Scientist: The target is a bacterial DUF4258 domain-containing protein: MKLKYTEHLENRLKLRKIDHDLPGKIFEQANEVYYDDETKYYVAIMEVNLYNKKRDVMVAFDYEDDIVKLLTIHPLKEGQKENRVRNGRWRKA

The starting design is a 67-residue minibinder: GLTPEQQAHLDAVKARYESRRAQFIAAVGGGTPEQKELLRIDDEQAAEFIQAYIDGEIDDEDLADWV

In silico complex, binder last:
């Protein structure tokens, strides 16, 4: 399955000075993947070094035919993942 | 509340966020449904981090890095 970065993601990586390979790494290595019932996208979550600290980081992605599109990337604050799972918005994929 | 120094920091971070957001829209357009949804996702996360800062859950550096 082919990986593709959206233009939105490319610009976000530049503006936020995030390593270009990080979203792909998270997608490929994450053990936690959820479906977001509000956005209708998937989120892959992995603990990584970002901004000099270990933190959970999410990558939003979707499928388009046999292509995986990586859409955006964000750190998560402590408890955010758990809240989204508890309230049913993020469902295990 | 925030101290005056914290409010000034928050105001500066918000202004930078809006400037970067406007630059992105000017460069790539924000009119497609996908682009609008991605901007909404980014805006939602920024709002959550701003509220976390107001609540004392993240510090000045985190706010500046995450927003």
């Amino acid at each position: 399955m082919k990986l593709k970065y959206t233009e939105h993601l490319e610009n976000r990586l530049k503006l936020r000075k995030i390593d270009h390979d990080l979203p792909g790494k998270i997608f490929e290595q994450a053990n936690e993947v959820y479906y977001d019932d509000e956005t209708k996208y998937y989120v892959a979550i992995m603990e990584v070094n970002l901004y000099n600290k270990k933190r959970d980081v999410m990558v939003a992605f979707d499928y388009e035919d046999d292509i995986v599109k990586l859409l955006t990337i964000h750190p998560l604050k402590e408890g955010q993942k758990e809240n989204r799972v508890r309230n049913g918005r993020w469902r295990k994929a | 509340g925030l101290t005056p120094e914290q409010q000034a920091h928050l105001d500066a971070v918000k202004a930078r966020y809006e400037s970067r957001r406007a630059q992105f829209i000017a460069a790539v357009g924000g009119g497609t449904p996908e682009q609008k949804e991605l901007l909404r996702i980014d805006d939602e996360q920024a709002a959550e981090f701003i509220q976390a800062y107001i609540d004392g859950e993240i510090d000045d550096e985190d706010l500046a890095d995450w927003v």

How does it sit?

Colleague: Its first helix lies against the target's His8, Asn11 and Leu15. Its second crosses strand residues including Tyr41, Thr72 and His74 and reaches Gln80 and Arg84. Its third meets the target's Tyr51, Lys53, Arg55 and Pro75. All structures and outcomes here are computed, not measured. Each step compares a substitution with the incumbent, the best design so far.

Scientist: True or false: F49I would boost the binder's affinity.

Colleague: True, predicted affinity goes up, and this variant becomes the incumbent. On the binder's second helix, Phe49 rests on target Pro75, whereas Ile49 only grazes target Lys77. Binder Gln45 exchanges its hydrogen bond to target Arg84 for one to the backbone of Pro75. The smaller side chain may let its neighbour settle better.

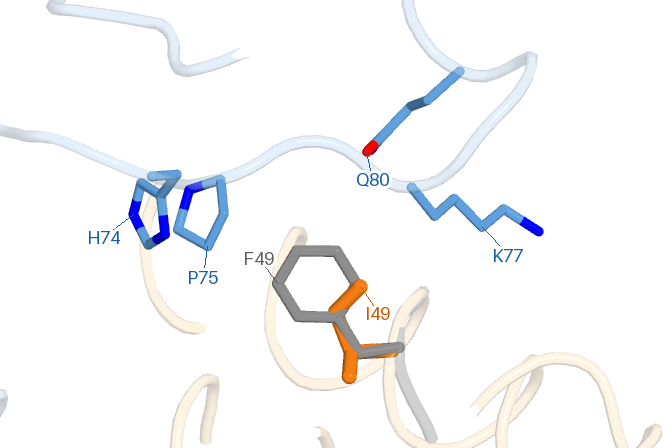
F49I near target His74, Pro75, Lys77 and Gln80, with the old side chain gray, the new one orange and target residues blue. The close-ups each come from a single predicted structure, whose polar contacts are dashed; the discussion ignores those that don't recur across predictions.

Scientist: If we make D62Y, do we lose affinity?

Colleague: Yes, predicted affinity falls sharply. Asp62, on the binder's third helix, forms salt bridges with target Lys53 and Arg55. Tyrosine instead lies against target Pro75 and hydrogen-bonds to the backbone of Leu76 and Lys77. Binder Glu61 and Asp65 take over the salt bridges, but apparently cannot make up for the missing charge here.

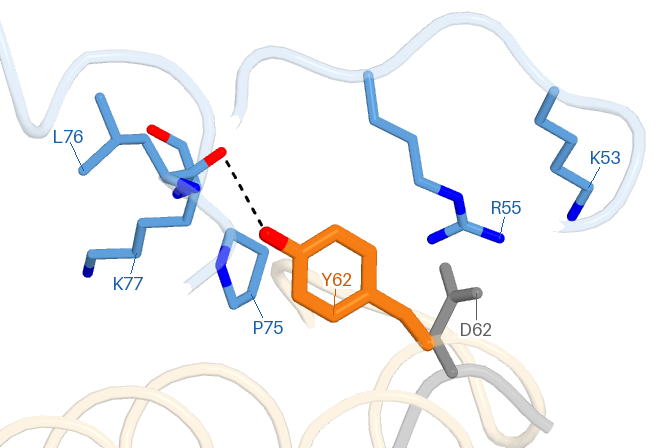
D62Y with target Lys53, Arg55, Pro75, Leu76 and Lys77.

Scientist: Could Q45R cost the binder some of its grip?

Colleague: Yes, the modelled grip loosens greatly. Gln45, on the binder's second helix, sits against target His74 and hydrogen-bonds to Gln80 and the Pro75 backbone. Arginine keeps the packing, loses those bonds and brings positive charge close to target Arg84, which probably repels it.

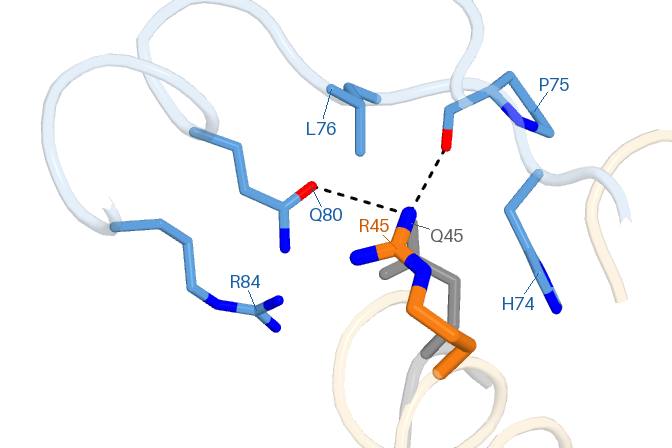
Q45R with target His74, Pro75, Gln80 and Arg84.

Scientist: Is complex formation favoured or disfavoured by Q45M?

Colleague: Disfavoured in the prediction, though less severely than with arginine. Methionine also keeps the contact with target His74 and loses the hydrogen bonds, but it is uncharged. Together, these substitutions suggest that the amide's bonds matter and that positive charge adds a further penalty.

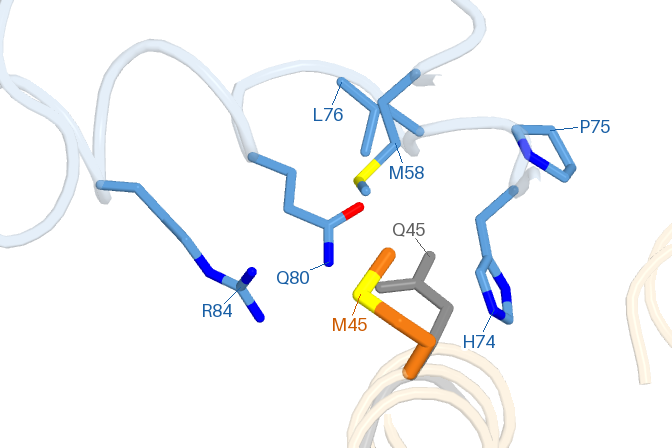
Q45M with target His74, Pro75, Gln80 and Arg84.

Scientist: If E48Q were the only difference from the incumbent, would binding remain the same?

Colleague: No, it is expected to decrease. Glu48, on the binder's second helix, hydrogen-bonds to target Gln80 and forms a salt bridge with Arg84. Glutamine has nearly the same shape and hydrogen-bonds to both, so the missing charge is the likely cause.

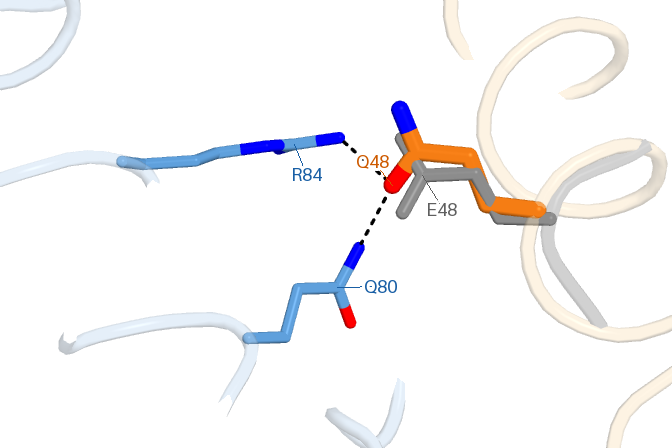
E48Q with target Gln80 and Arg84.

Scientist: Does the D42S variant outperform the incumbent at binding?

Colleague: No, it is predicted to underperform badly. Asp42, midway along the binder's second helix, hydrogen-bonds to target His8, Thr72 and His74, linking a helix and a strand. With serine, the binder cannot be placed reliably. A short, neutral side chain probably cannot sustain that network.

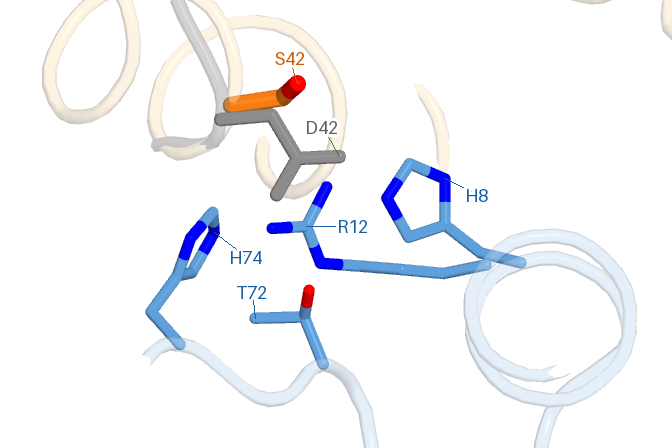
D42S laid onto the incumbent's pose, with target His8, Arg12, Thr72 and His74.

Scientist: True or false: A64D would boost affinity.

Colleague: False; computed affinity stays about level, and the incumbent stands. Ala64, on the binder's third helix, only brushes target Arg16. Aspartate makes a backbone hydrogen bond to that residue, and some packing appears elsewhere, while binder Asp65 loses its backbone hydrogen bond to target Tyr51. These shifts may be minor or may cancel.

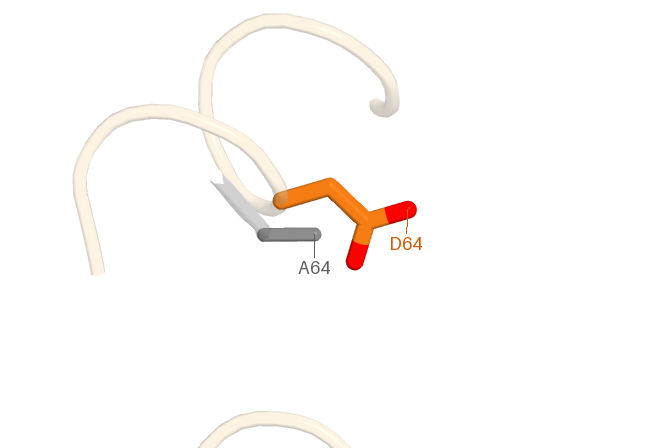
A64D, with no target residue close enough to be drawn.

Scientist: If we make I41E, do we lose affinity?

Colleague: Yes, the predicted loss is large. Ile41, on the binder's second helix, nestles against target Thr39 and Tyr41. The glutamate variant has no dependable bound arrangement. Presumably it sacrifices nonpolar packing and pays the cost of taking a charge out of water.

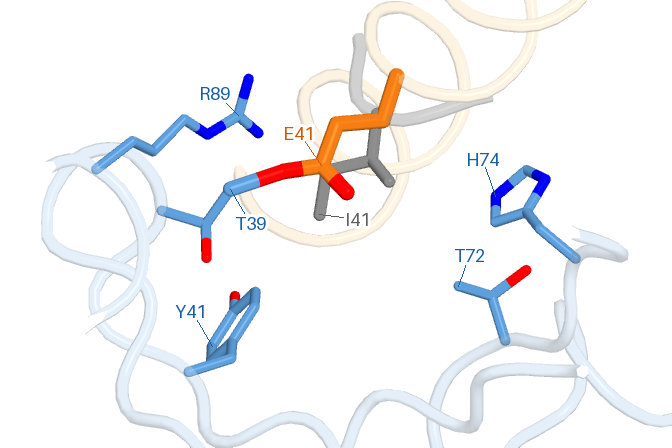
I41E with target Thr39, Tyr41, Thr72, His74 and Arg89.

Scientist: Could E37P cost the binder some grip?

Colleague: Yes, the modelled grip loosens drastically. Binder Glu37 leans on target Tyr41, and with proline the placement of the binder becomes uncertain. Proline lacks the backbone hydrogen used in helical bonding, so it may distort the second helix and displace neighbouring interface residues.

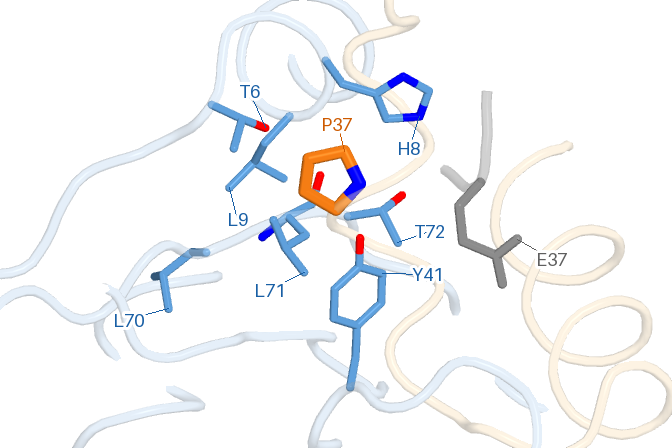
E37P laid onto the incumbent's pose, with target His8, Tyr41, Leu71 and Thr72.

Scientist: Is complex formation favoured or disfavoured by F24D?

Colleague: Neither; predicted formation is essentially unaffected, so the substitution is not kept. Phe24, on the binder's first helix, rests against target His8 and Asn11. Aspartate hydrogen-bonds to both and still touches His8. Binder Arg20 also gains a hydrogen bond to the target's Leu15 backbone, and binder Glu37 one to target Tyr41. On this partly polar surface, such bonds seem to compensate for the ring.

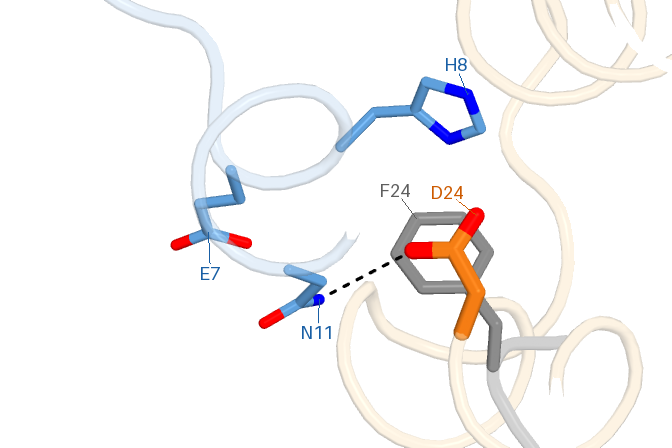
F24D with target Glu7, His8 and Asn11.

Scientist: If D42N were the only difference, would binding remain the same?

Colleague: No, it is expected to decrease steeply. No trustworthy arrangement emerges, although asparagine is about the size of aspartate. It removes the charge and replaces a hydrogen-bond acceptor with a donor, which suggests that the site formed by target His8, Thr72 and His74 needs the carboxylate itself.

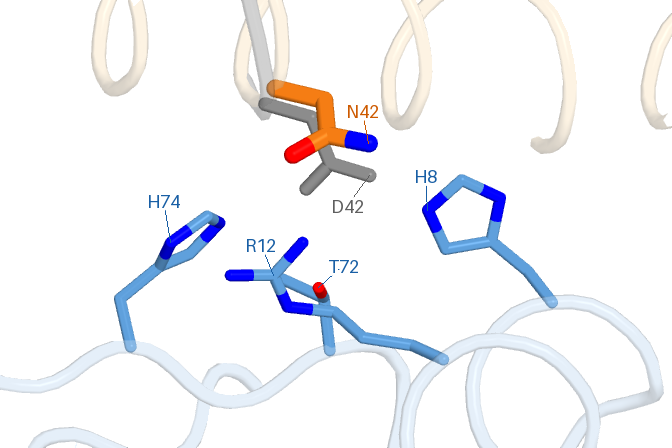
D42N laid onto the incumbent's pose, with target His8, Arg12, Thr72 and His74.

Scientist: Does the D65I variant outperform the incumbent?

Colleague: No, its computed binding is far weaker. On the binder's third helix, isoleucine still touches target Tyr51 but loses aspartate's backbone hydrogen bond to it. Both Ile65 and binder Trp66 gain backbone hydrogen bonds to target Arg16. The contacts do not explain so large a drop, since A64D loses the same Tyr51 bond without penalty.

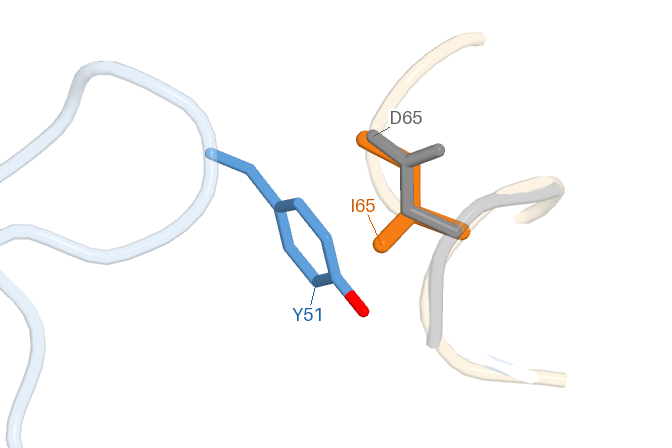
D65I with target Tyr51.

Scientist: True or false: E34D would boost affinity.

Colleague: False; predicted affinity goes down a long way. Glu34, early in the binder's second helix, forms a salt bridge with target Lys69, whereas aspartate makes no lasting contact. The charge is unchanged, but a side chain one carbon shorter apparently cannot reach.

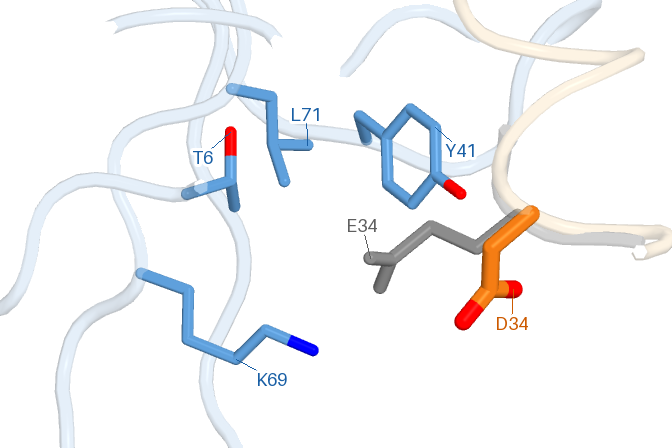
E34D with target Thr6, Tyr41, Lys69 and Leu71.

Scientist: If we make W66M, do we lose affinity?

Colleague: No, we are predicted to gain it, and W66M joins F49I in the incumbent. Trp66, on the binder's third helix, spreads over target Tyr51, Arg55, Pro75, Leu76 and Lys77. Methionine keeps the stretch from Pro75 to Lys77 and adds a backbone hydrogen bond to target Arg16. Among other shifts, binder Phe24 reaches target Leu15, and binder Asp42 moves its packing from target His74 to Arg12. A slimmer, flexible side chain may let the whole binder seat better.

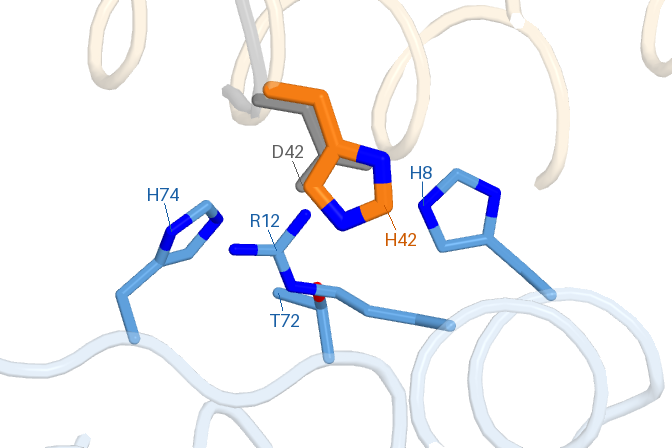
D42H, a separate substitution discussed next, laid onto the earlier pose with target His8, Arg12, Thr72 and His74.

Scientist: Could D42H, which belongs before W66M and is compared with the F49I design, cost some grip?

Colleague: Yes, the modelled grip loosens severely, so it is not carried forward. Again the binder has no reliable placement. Histidine is bulkier than aspartate and lacks its negative charge, so it probably suits the site at target His8, Thr72 and His74 no better than serine or asparagine does. The incumbent from here carries F49I and W66M.

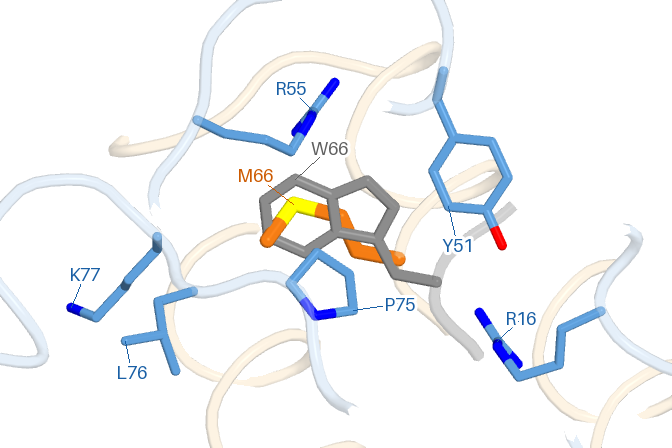
W66M with target Arg16, Tyr51, Arg55, Pro75, Leu76 and Lys77.

Scientist: Is complex formation favoured or disfavoured by F24I?

Colleague: Favoured in the prediction, giving a new incumbent. Isoleucine keeps phenylalanine's contacts with target His8 and Leu15 and trades Asn11 for Arg12. Binder Arg20 gains packing against Leu15, although binder Asp59 loses a salt bridge with target Lys53. Since aspartate is tolerated here too, the ring seems dispensable, and a compact nonpolar group may simply fit better.

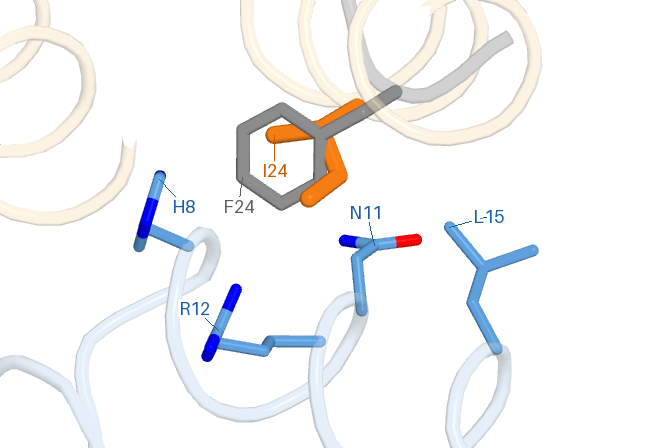
F24I with target His8, Asn11, Arg12 and Leu15.

Scientist: If E44D were the only difference, would binding remain the same?

Colleague: Yes, predicted binding is about the same, and the incumbent stays. Glu44, on the binder's second helix, pairs with target Arg89 but lies near the like-charged Glu38. Aspartate loses the salt bridge and remains near Glu38. Binder Gln45 regains its bond to target Arg84, and binder Glu37 its contact with target Tyr41, perhaps compensating.

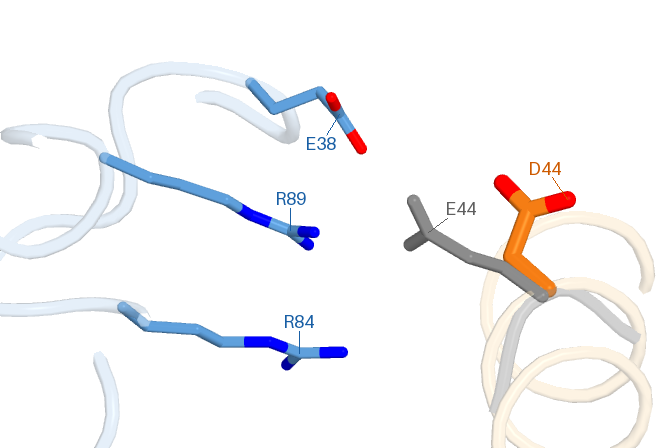
E44D with target Glu38, Arg84 and Arg89.

Scientist: Does the E44W variant outperform the incumbent?

Colleague: No, they are predicted to perform alike, so glutamate remains. Tryptophan gives up both the salt bridge and the charge conflict, and lies against target Arg84 and Arg89, as aromatic rings often do with arginine. Binder Gln45 again bonds to Arg84. This position appears tolerant.

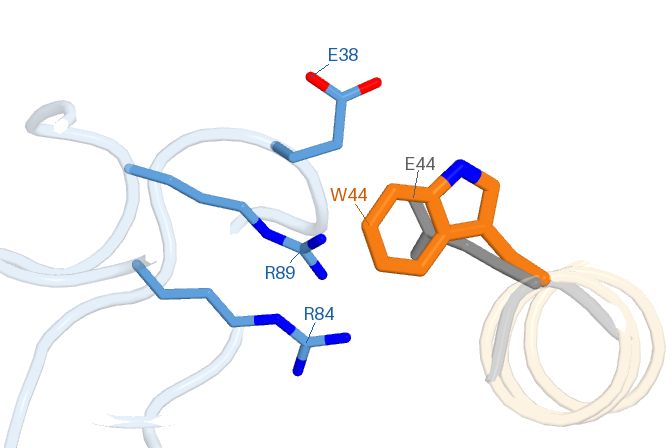
E44W with target Glu38, Arg84 and Arg89.

Scientist: Which design is best overall?

Colleague: The one carrying F24I, F49I and W66M, which has a confidently modelled interface and far better predicted binding than the start: GLTPEQQAHLDAVKARYESRRAQIIAAVGGGTPEQKELLRIDDEQAAEIIQAYIDGEIDDEDLADMV

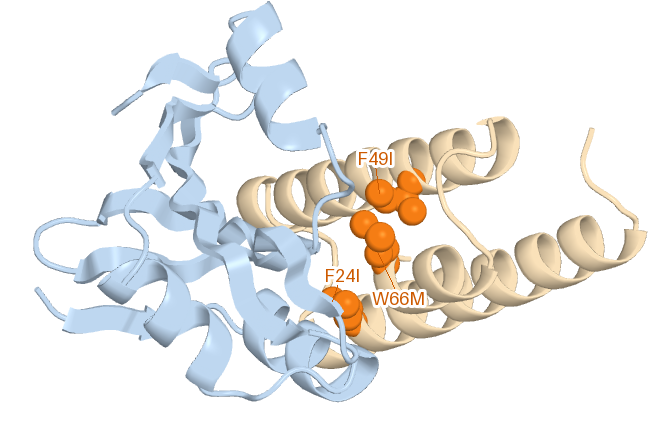
The final complex, with the target pale blue, the binder pale orange and the side chains that differ from the start as orange spheres.

Scientist: What does this target want from a binder?

Colleague: The predictions favour well-placed acids: binder Asp42 at target His8, Thr72, His74 and Arg12; Glu34 reaching target Lys69; Glu48 at target Arg84; and Asp62 and Asp65 by target Tyr51, Lys53 and Arg55. They also favour the binder's Gln45 amide for hydrogen bonding and its nonpolar Ile41 against target Thr39 and Tyr41. At binder positions 24, 49 and 66, they prefer medium-sized nonpolar side chains to the starting aromatics, while 44 and 64 tolerate the changes tried. They argue against replacing Asp42, shortening Glu34, neutralising 48, 62 or 65, putting charge at 41 or arginine at 45, and introducing proline at 37.